Biochemist: Which surface of the target does the binder cover?

Structural biologist: A mostly helical face of an HTH crp-type domain-containing protein from Gammaproteobacteria, with a hydrophobic patch bordered by charged side chains. Structures and binding outcomes alike are computed here, not measured.

Biochemist: The target sequence is MGNEIAKDQQIHTLLSSYTAEELTASFLLGLSSRYARLSLSPTRFLLPMTRGDIGEYLGLTVETVSRIFTPLQKIGLTSVTNRKIELLDIQNLREIISST

The starting 86-residue minibinder is PLSEEERRRAENERLYLLLVRLAVRRVMRRAKENGMSREEARKEIRRLAVEIAKDIVGAQENPYAYGGWDPEEAEAAKKAKKKKNQ

Structure prediction before any mutation:
Amino acid sequence: MGNEIAKDQQIHTLLSSYTAEELTASFLLGLSSRYARLSLSPTRFLLPMTRGDIGEYLGLTVETVSRIFTPLQKIGLTSVTNRKIELLDIQNLREIISST
Amino acid sequence: PLSEEERRRAENERLYLLLVRLAVRRVMRRAKENGMSREEARKEIRRLAVEIAKDIVGAQENPYAYGGWDPEEAEAAKKAKKKKNQ
């Protein structure tokens, strides 16, 4: 199974090329796109992962994930309550990725 | 190469500046829409900048105390911290 080695190398390269906030914003926008393709709300959906799960998926500590999510809510780009998330300003979330 | 602490500080500073820039953009857009004065907008931006800095530092010290929406995650972090301290 060469896929595991090649996948591991791709993930390592991708993670070393992007900042933690870029990975987090891409994750949220990716979920939004997936929900839209399923004809569900692209801006208000369940976040099916804990912060620890998100960190493990992205290669980030839970500290890093939290340090990004909390201020996003404070400045009004997201709203998170009891495992539900609303993306309040998708244009500004995209700015996190394009500011590279 | 930077130490782990120096790298973390640099990352926090970069994140802080990015989030302040996004806050400025959002506040100025709302100020234009709502007729908010320039002075009112500056005051709101300064308030948000302070809150962003507090959130970044607080999340570093206790990530589950700030913006935790998942009680299971908060409980797991509490157990891990207590076990490590013992």

Each step modifies the best design so far, the incumbent. We begin with E73->H. Binder E73, in helix 3, rests against target T50 and R51 and hydrogen-bonds to the R51 and G52 backbone. Is the substitution favourable or unfavourable?

Structural biologist: Neither; it is predicted to be neutral, so the starting design stays. Histidine keeps only the T50 contact, suggesting that those hydrogen bonds contribute little.

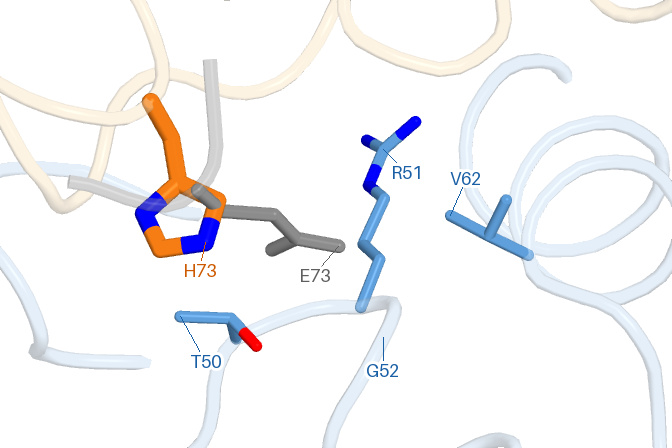
E73->H near target T50, R51 and G52, with the old side chain gray, the new one orange and target residues blue. The close-ups each come from a single predicted structure, whose polar contacts are dashed; the text follows the consensus of the predictions, so the two can differ.

Biochemist: Next come L19->F and D55->T. Binder L19, in helix 1, touches target P71; D55, in helix 2, touches T70 and P71 and forms a salt bridge with K74. Is the pair likely to harm binding?

Structural biologist: No, a large gain is predicted, and this becomes the incumbent. F19 reaches target I68 and L72 as well as P71, while T55 keeps the T70 and P71 contacts without the salt bridge. The ring probably fills the hydrophobic patch better, though either substitution could be responsible.

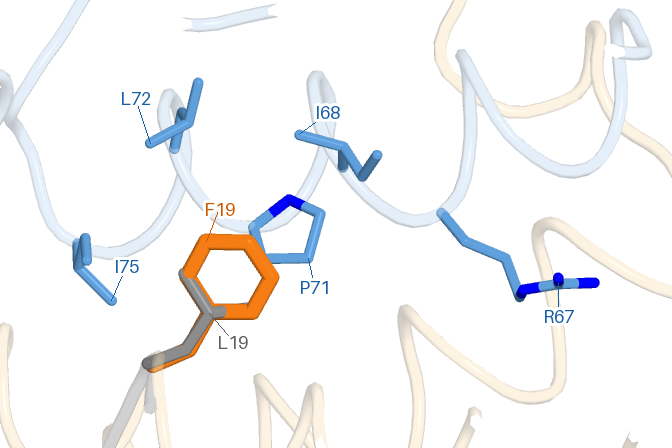
L19->F among target I68, P71, L72 and I75.

Biochemist: In binder helix 1, L22 lies against target N92 and I96, with a backbone hydrogen bond to N92, and R29 pairs with D89. If I introduce L22->D and R29->K, does binding go down?

Structural biologist: Yes, it is predicted to drop sharply, and no reliable binding arrangement emerges. Lysine retains the positive charge, so I suspect the aspartate, whose charge would be costly to bury beside I96.

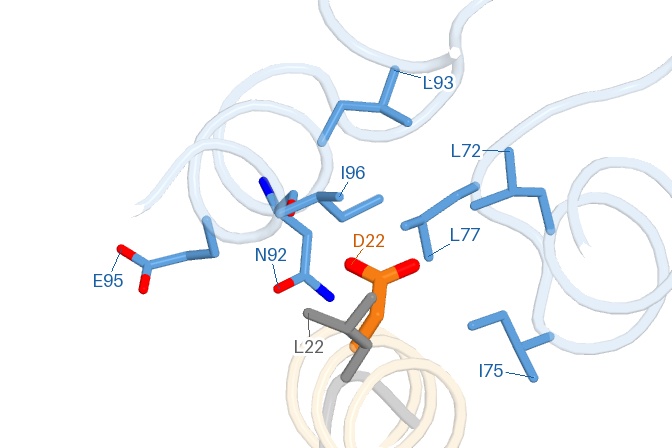
L22->D near target N92 and I96, with the variant superimposed on the earlier pose.

Biochemist: Do R14->E and R25->H bring stronger binding? On the same helix, R14 touches target T19 and pairs with E21; R25 hydrogen-bonds to N92 and pairs with E95.

Structural biologist: No, predicted binding weakens greatly, and the binder cannot be placed with confidence. Glutamate would repel target E21, and the shorter, mostly uncharged histidine is a poor partner for E95. Either could explain it.

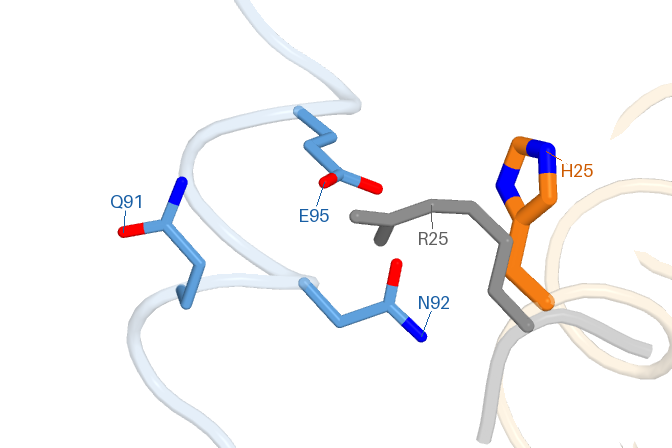
R25->H beside target N92 and E95.

Biochemist: Binder E11, in helix 1, forms a salt bridge with target R67, and loop residue D70 forms one with R83. True or false: with E11->R and D70->N, the binder falls short of the incumbent.

Structural biologist: True, it is expected to bind less well. R11 sits against the equally positive R67, and N70 has no lasting contact. Repulsion and the lost bridges may both contribute.

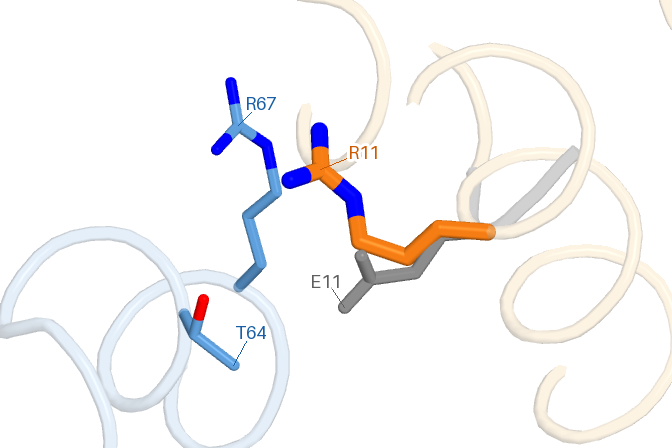
E11->R beside target T64 and R67.

Biochemist: Binder F19 contacts target I68, P71 and L72, and R29 pairs with D89. Are F19->M and R29->P favourable or unfavourable together?

Structural biologist: Strongly unfavourable in the prediction, with no dependable pose. Proline removes the charge and probably distorts helix 1, while methionine lacks the ring's broad surface. I cannot separate the two.

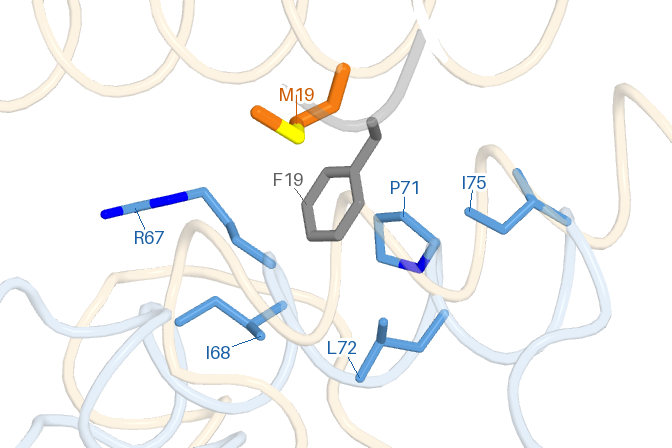
F19->M near target I68, P71 and L72, with the variant overlaid on the earlier pose.

Biochemist: Are L15->K and R29->N likely to be harmful? Binder L15, in helix 1, leans on target E21, and R29 has its bridge to D89.

Structural biologist: Yes, likely very harmful. The pose shifts, K15 lies near the positive target R67, and N29 makes no persistent contact. Lysine might seem to suit E21, but repulsion from R67, along with losing the D89 bridge, plausibly outweighs that.

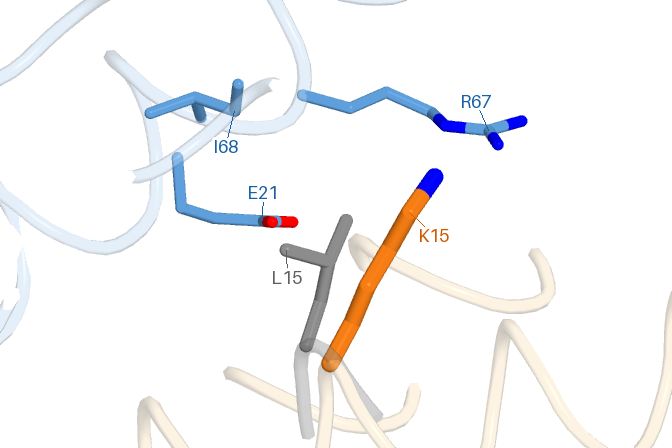
L15->K near target E21, R67 and I68.

Biochemist: Binder L22 touches target N92 and I96. P63, in the loop, touches V62 and E63, and its backbone hydrogen-bonds to S66. With L22->F and P63->L, does binding fall?

Structural biologist: Yes, steeply, according to the prediction. F22 touches N92, E95 and I96 but loses the backbone hydrogen bond, and L63 disengages. The ring may be too bulky, or the loop may miss proline's rigidity.

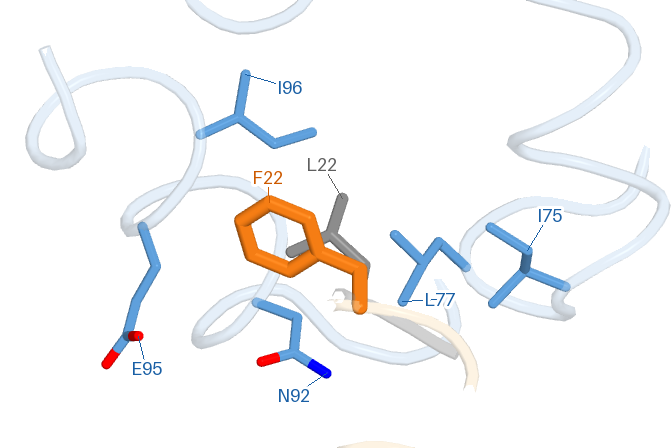
L22->F among target L77, N92, E95 and I96.

Biochemist: Do Y66->E and P71->S strengthen binding? The binder's loop residue Y66 touches target T70, while its own P71, in helix 3, has no regular partner.

Structural biologist: No; predicted binding roughly matches the incumbent's, so neither is kept. E66 gains a salt bridge to target K74, and S71 remains unengaged. An exposed bridge may simply offset the lost tyrosine contact.

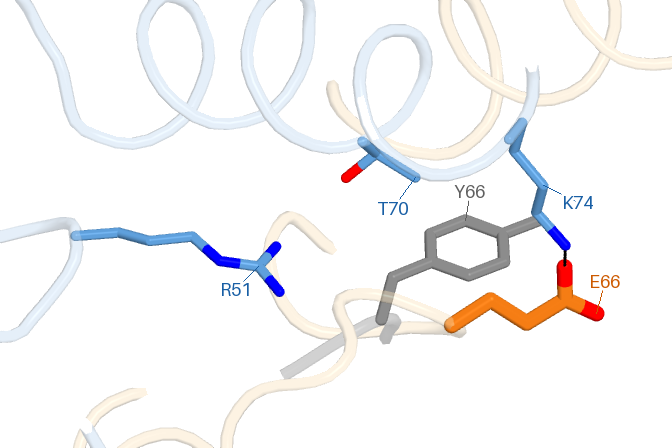
Y66->E near target T70 and K74.

Biochemist: In binder helix 2, E51 pairs with target K74 and I52 rests on I75. True or false: E51->D with I52->P binds less well than the incumbent.

Structural biologist: True, far less well in the prediction, which finds no convincing pose. Proline probably disrupts the helix and its packing against I75, and aspartate has less reach toward K74.

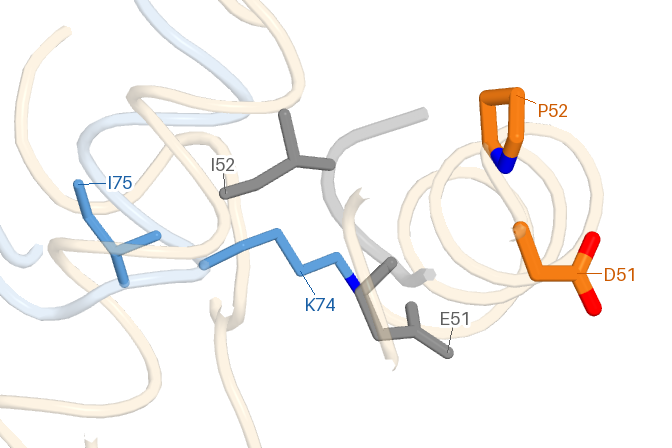
E51->D and I52->P near target K74 and I75, with the variant placed on the earlier pose.

Biochemist: Now E11->R with A59->M. Binder E11 pairs with target R67, and A59, in the loop, sits against S66 and R67. Favourable or unfavourable?

Structural biologist: Very unfavourable, as modelled, and the binder's placement becomes uncertain. The earlier variant carrying R11 suffered less, so methionine may add crowding where alanine fits, although that variant also carried N70.

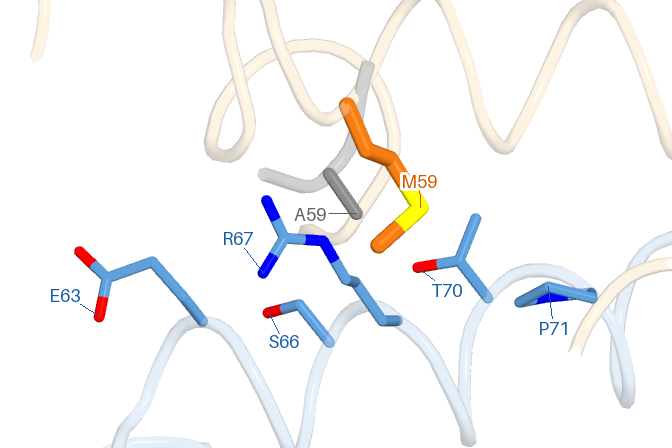
A59->M near target S66, R67 and T70.

Biochemist: Binder K43 and A49, both in helix 2, make no consistent target contact. Would K43->R and A49->K do harm?

Structural biologist: No, they are likely neutral, and the incumbent stands. Neither new side chain engages the target, which probably explains the tolerance.

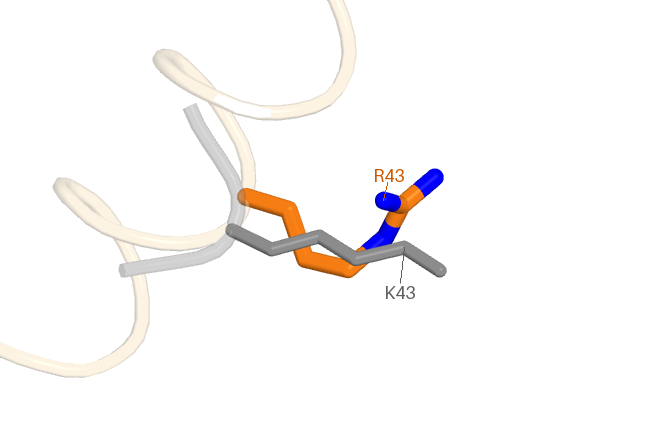
K43->R, with no target residue close enough to be drawn.

Biochemist: Binder R25 hydrogen-bonds to target N92 and lies along E95, forming a salt bridge. If I introduce R25->V alone, does binding go down?

Structural biologist: Yes, a large drop is predicted. Valine only grazes N92 and loses E95. This single substitution suggests that arginine's reach and charge matter here.

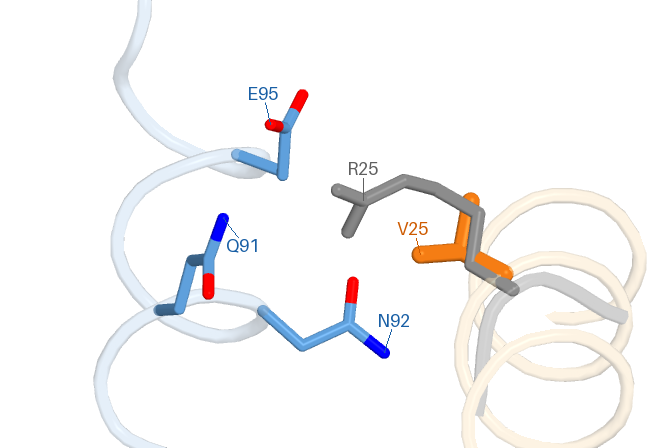
R25->V near target N92 and E95.

Biochemist: Does R29->K alone, at the binder's salt bridge to target D89, give stronger binding?

Structural biologist: Yes, stronger binding is predicted, making this the incumbent. Lysine keeps the bridge and the pose shifts: binder F19 and R26 gain contact with target I75, and L22 with L77, while R26 and L48 lose some interactions. Better seating on the hydrophobic patch may explain the gain. It also points to L22->D as the problem in step 3.

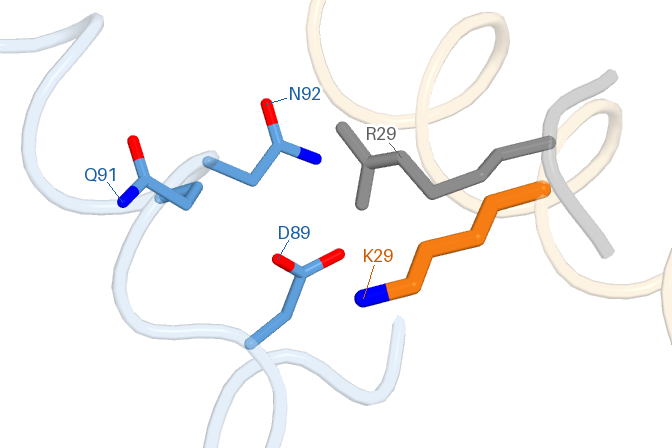
R29->K beside target D89, Q91 and N92.

Biochemist: Binder R21, in helix 1, just brushes target S99. True or false: R21->Y leaves it binding less well than the incumbent.

Structural biologist: True, and the predicted loss is large. Tyrosine hydrogen-bonds to target E95, yet the pose shifts and binder Y66 loses its contact with T50. The contacts do not really explain a loss this size.

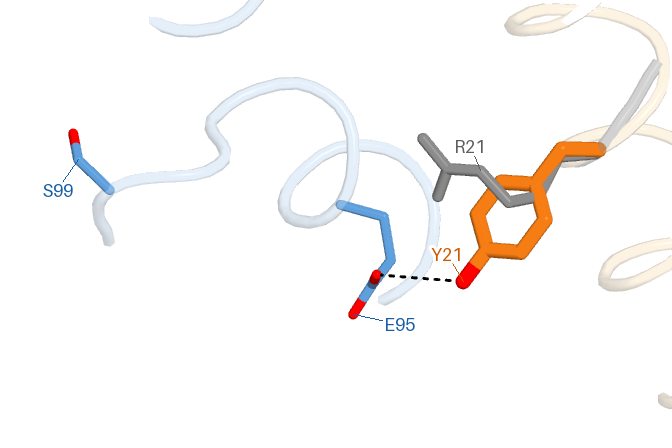
R21->Y near target E95 and S99.

Biochemist: In the incumbent's loop, Q60 touches target R67 and Y66 touches T50. Are Q60->N and Y66->D favourable or unfavourable?

Structural biologist: Favourable in the prediction, so both are kept. Neither new residue holds a target contact. The pose shifts, and binder E11 leaves R67 to lie near the negative E21. These contacts do not account for the gain, and neither substitution can be credited alone.

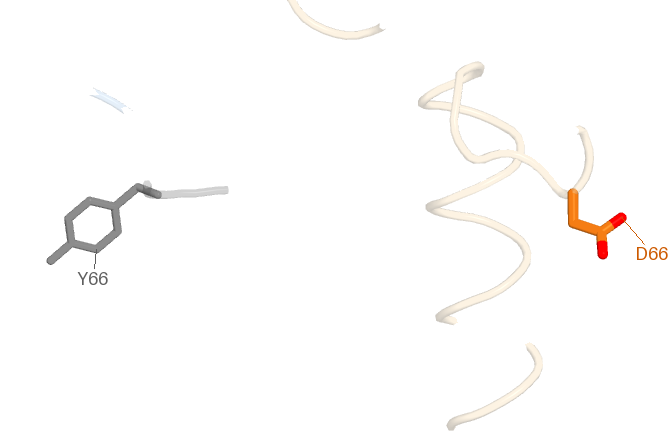
Y66->D, with the old binder overlaid on the new pose and no target residue close enough to be drawn.

Biochemist: Which design is best overall?

Structural biologist: That one, carrying L19->F, D55->T, R29->K, Q60->N and Y66->D. It is predicted to bind far better than the start, through a confidently modelled interface.

Its sequence is PLSEEERRRAENERLYLLFVRLAVRRVMKRAKENGMSREEARKEIRRLAVEIAKTIVGANENPYADGGWDPEEAEAAKKAKKKKNQ

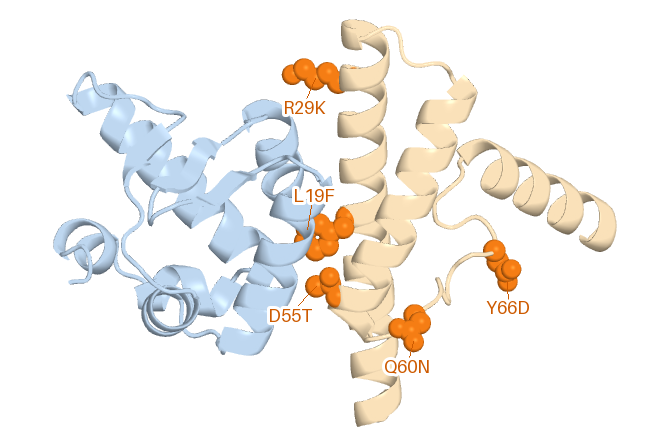
The final complex, with the target pale blue, the binder pale orange and side chains that differ from the start as orange spheres.

Biochemist: So what does this target want from a binder?

Structural biologist: The predictions favour an interface carried by helix 1, with support from helix 2. At its centre, binder F19 covers target I68, P71, L72 and I75, and L22 meets L77 and I96. A23 and I52 add hydrophobic contact with I75, and T55 lies against T70 and P71.

Around that patch they favour complementary charges: binder R14 for target E21, R25 for E95, R26 and K29 for D89, and E51 for K74. R25, lysine at 29 and keeping R21 have support from single substitutions; the rest relies on paired changes or contacts alone. The loop and helix 3 drop out of the final interface.

The predictions argue against prolines within the contacting helices, aspartate or a ring at binder position 22, a short side chain at 25, extra bulk at 59, and positive charge at 11 or 15, near target R67.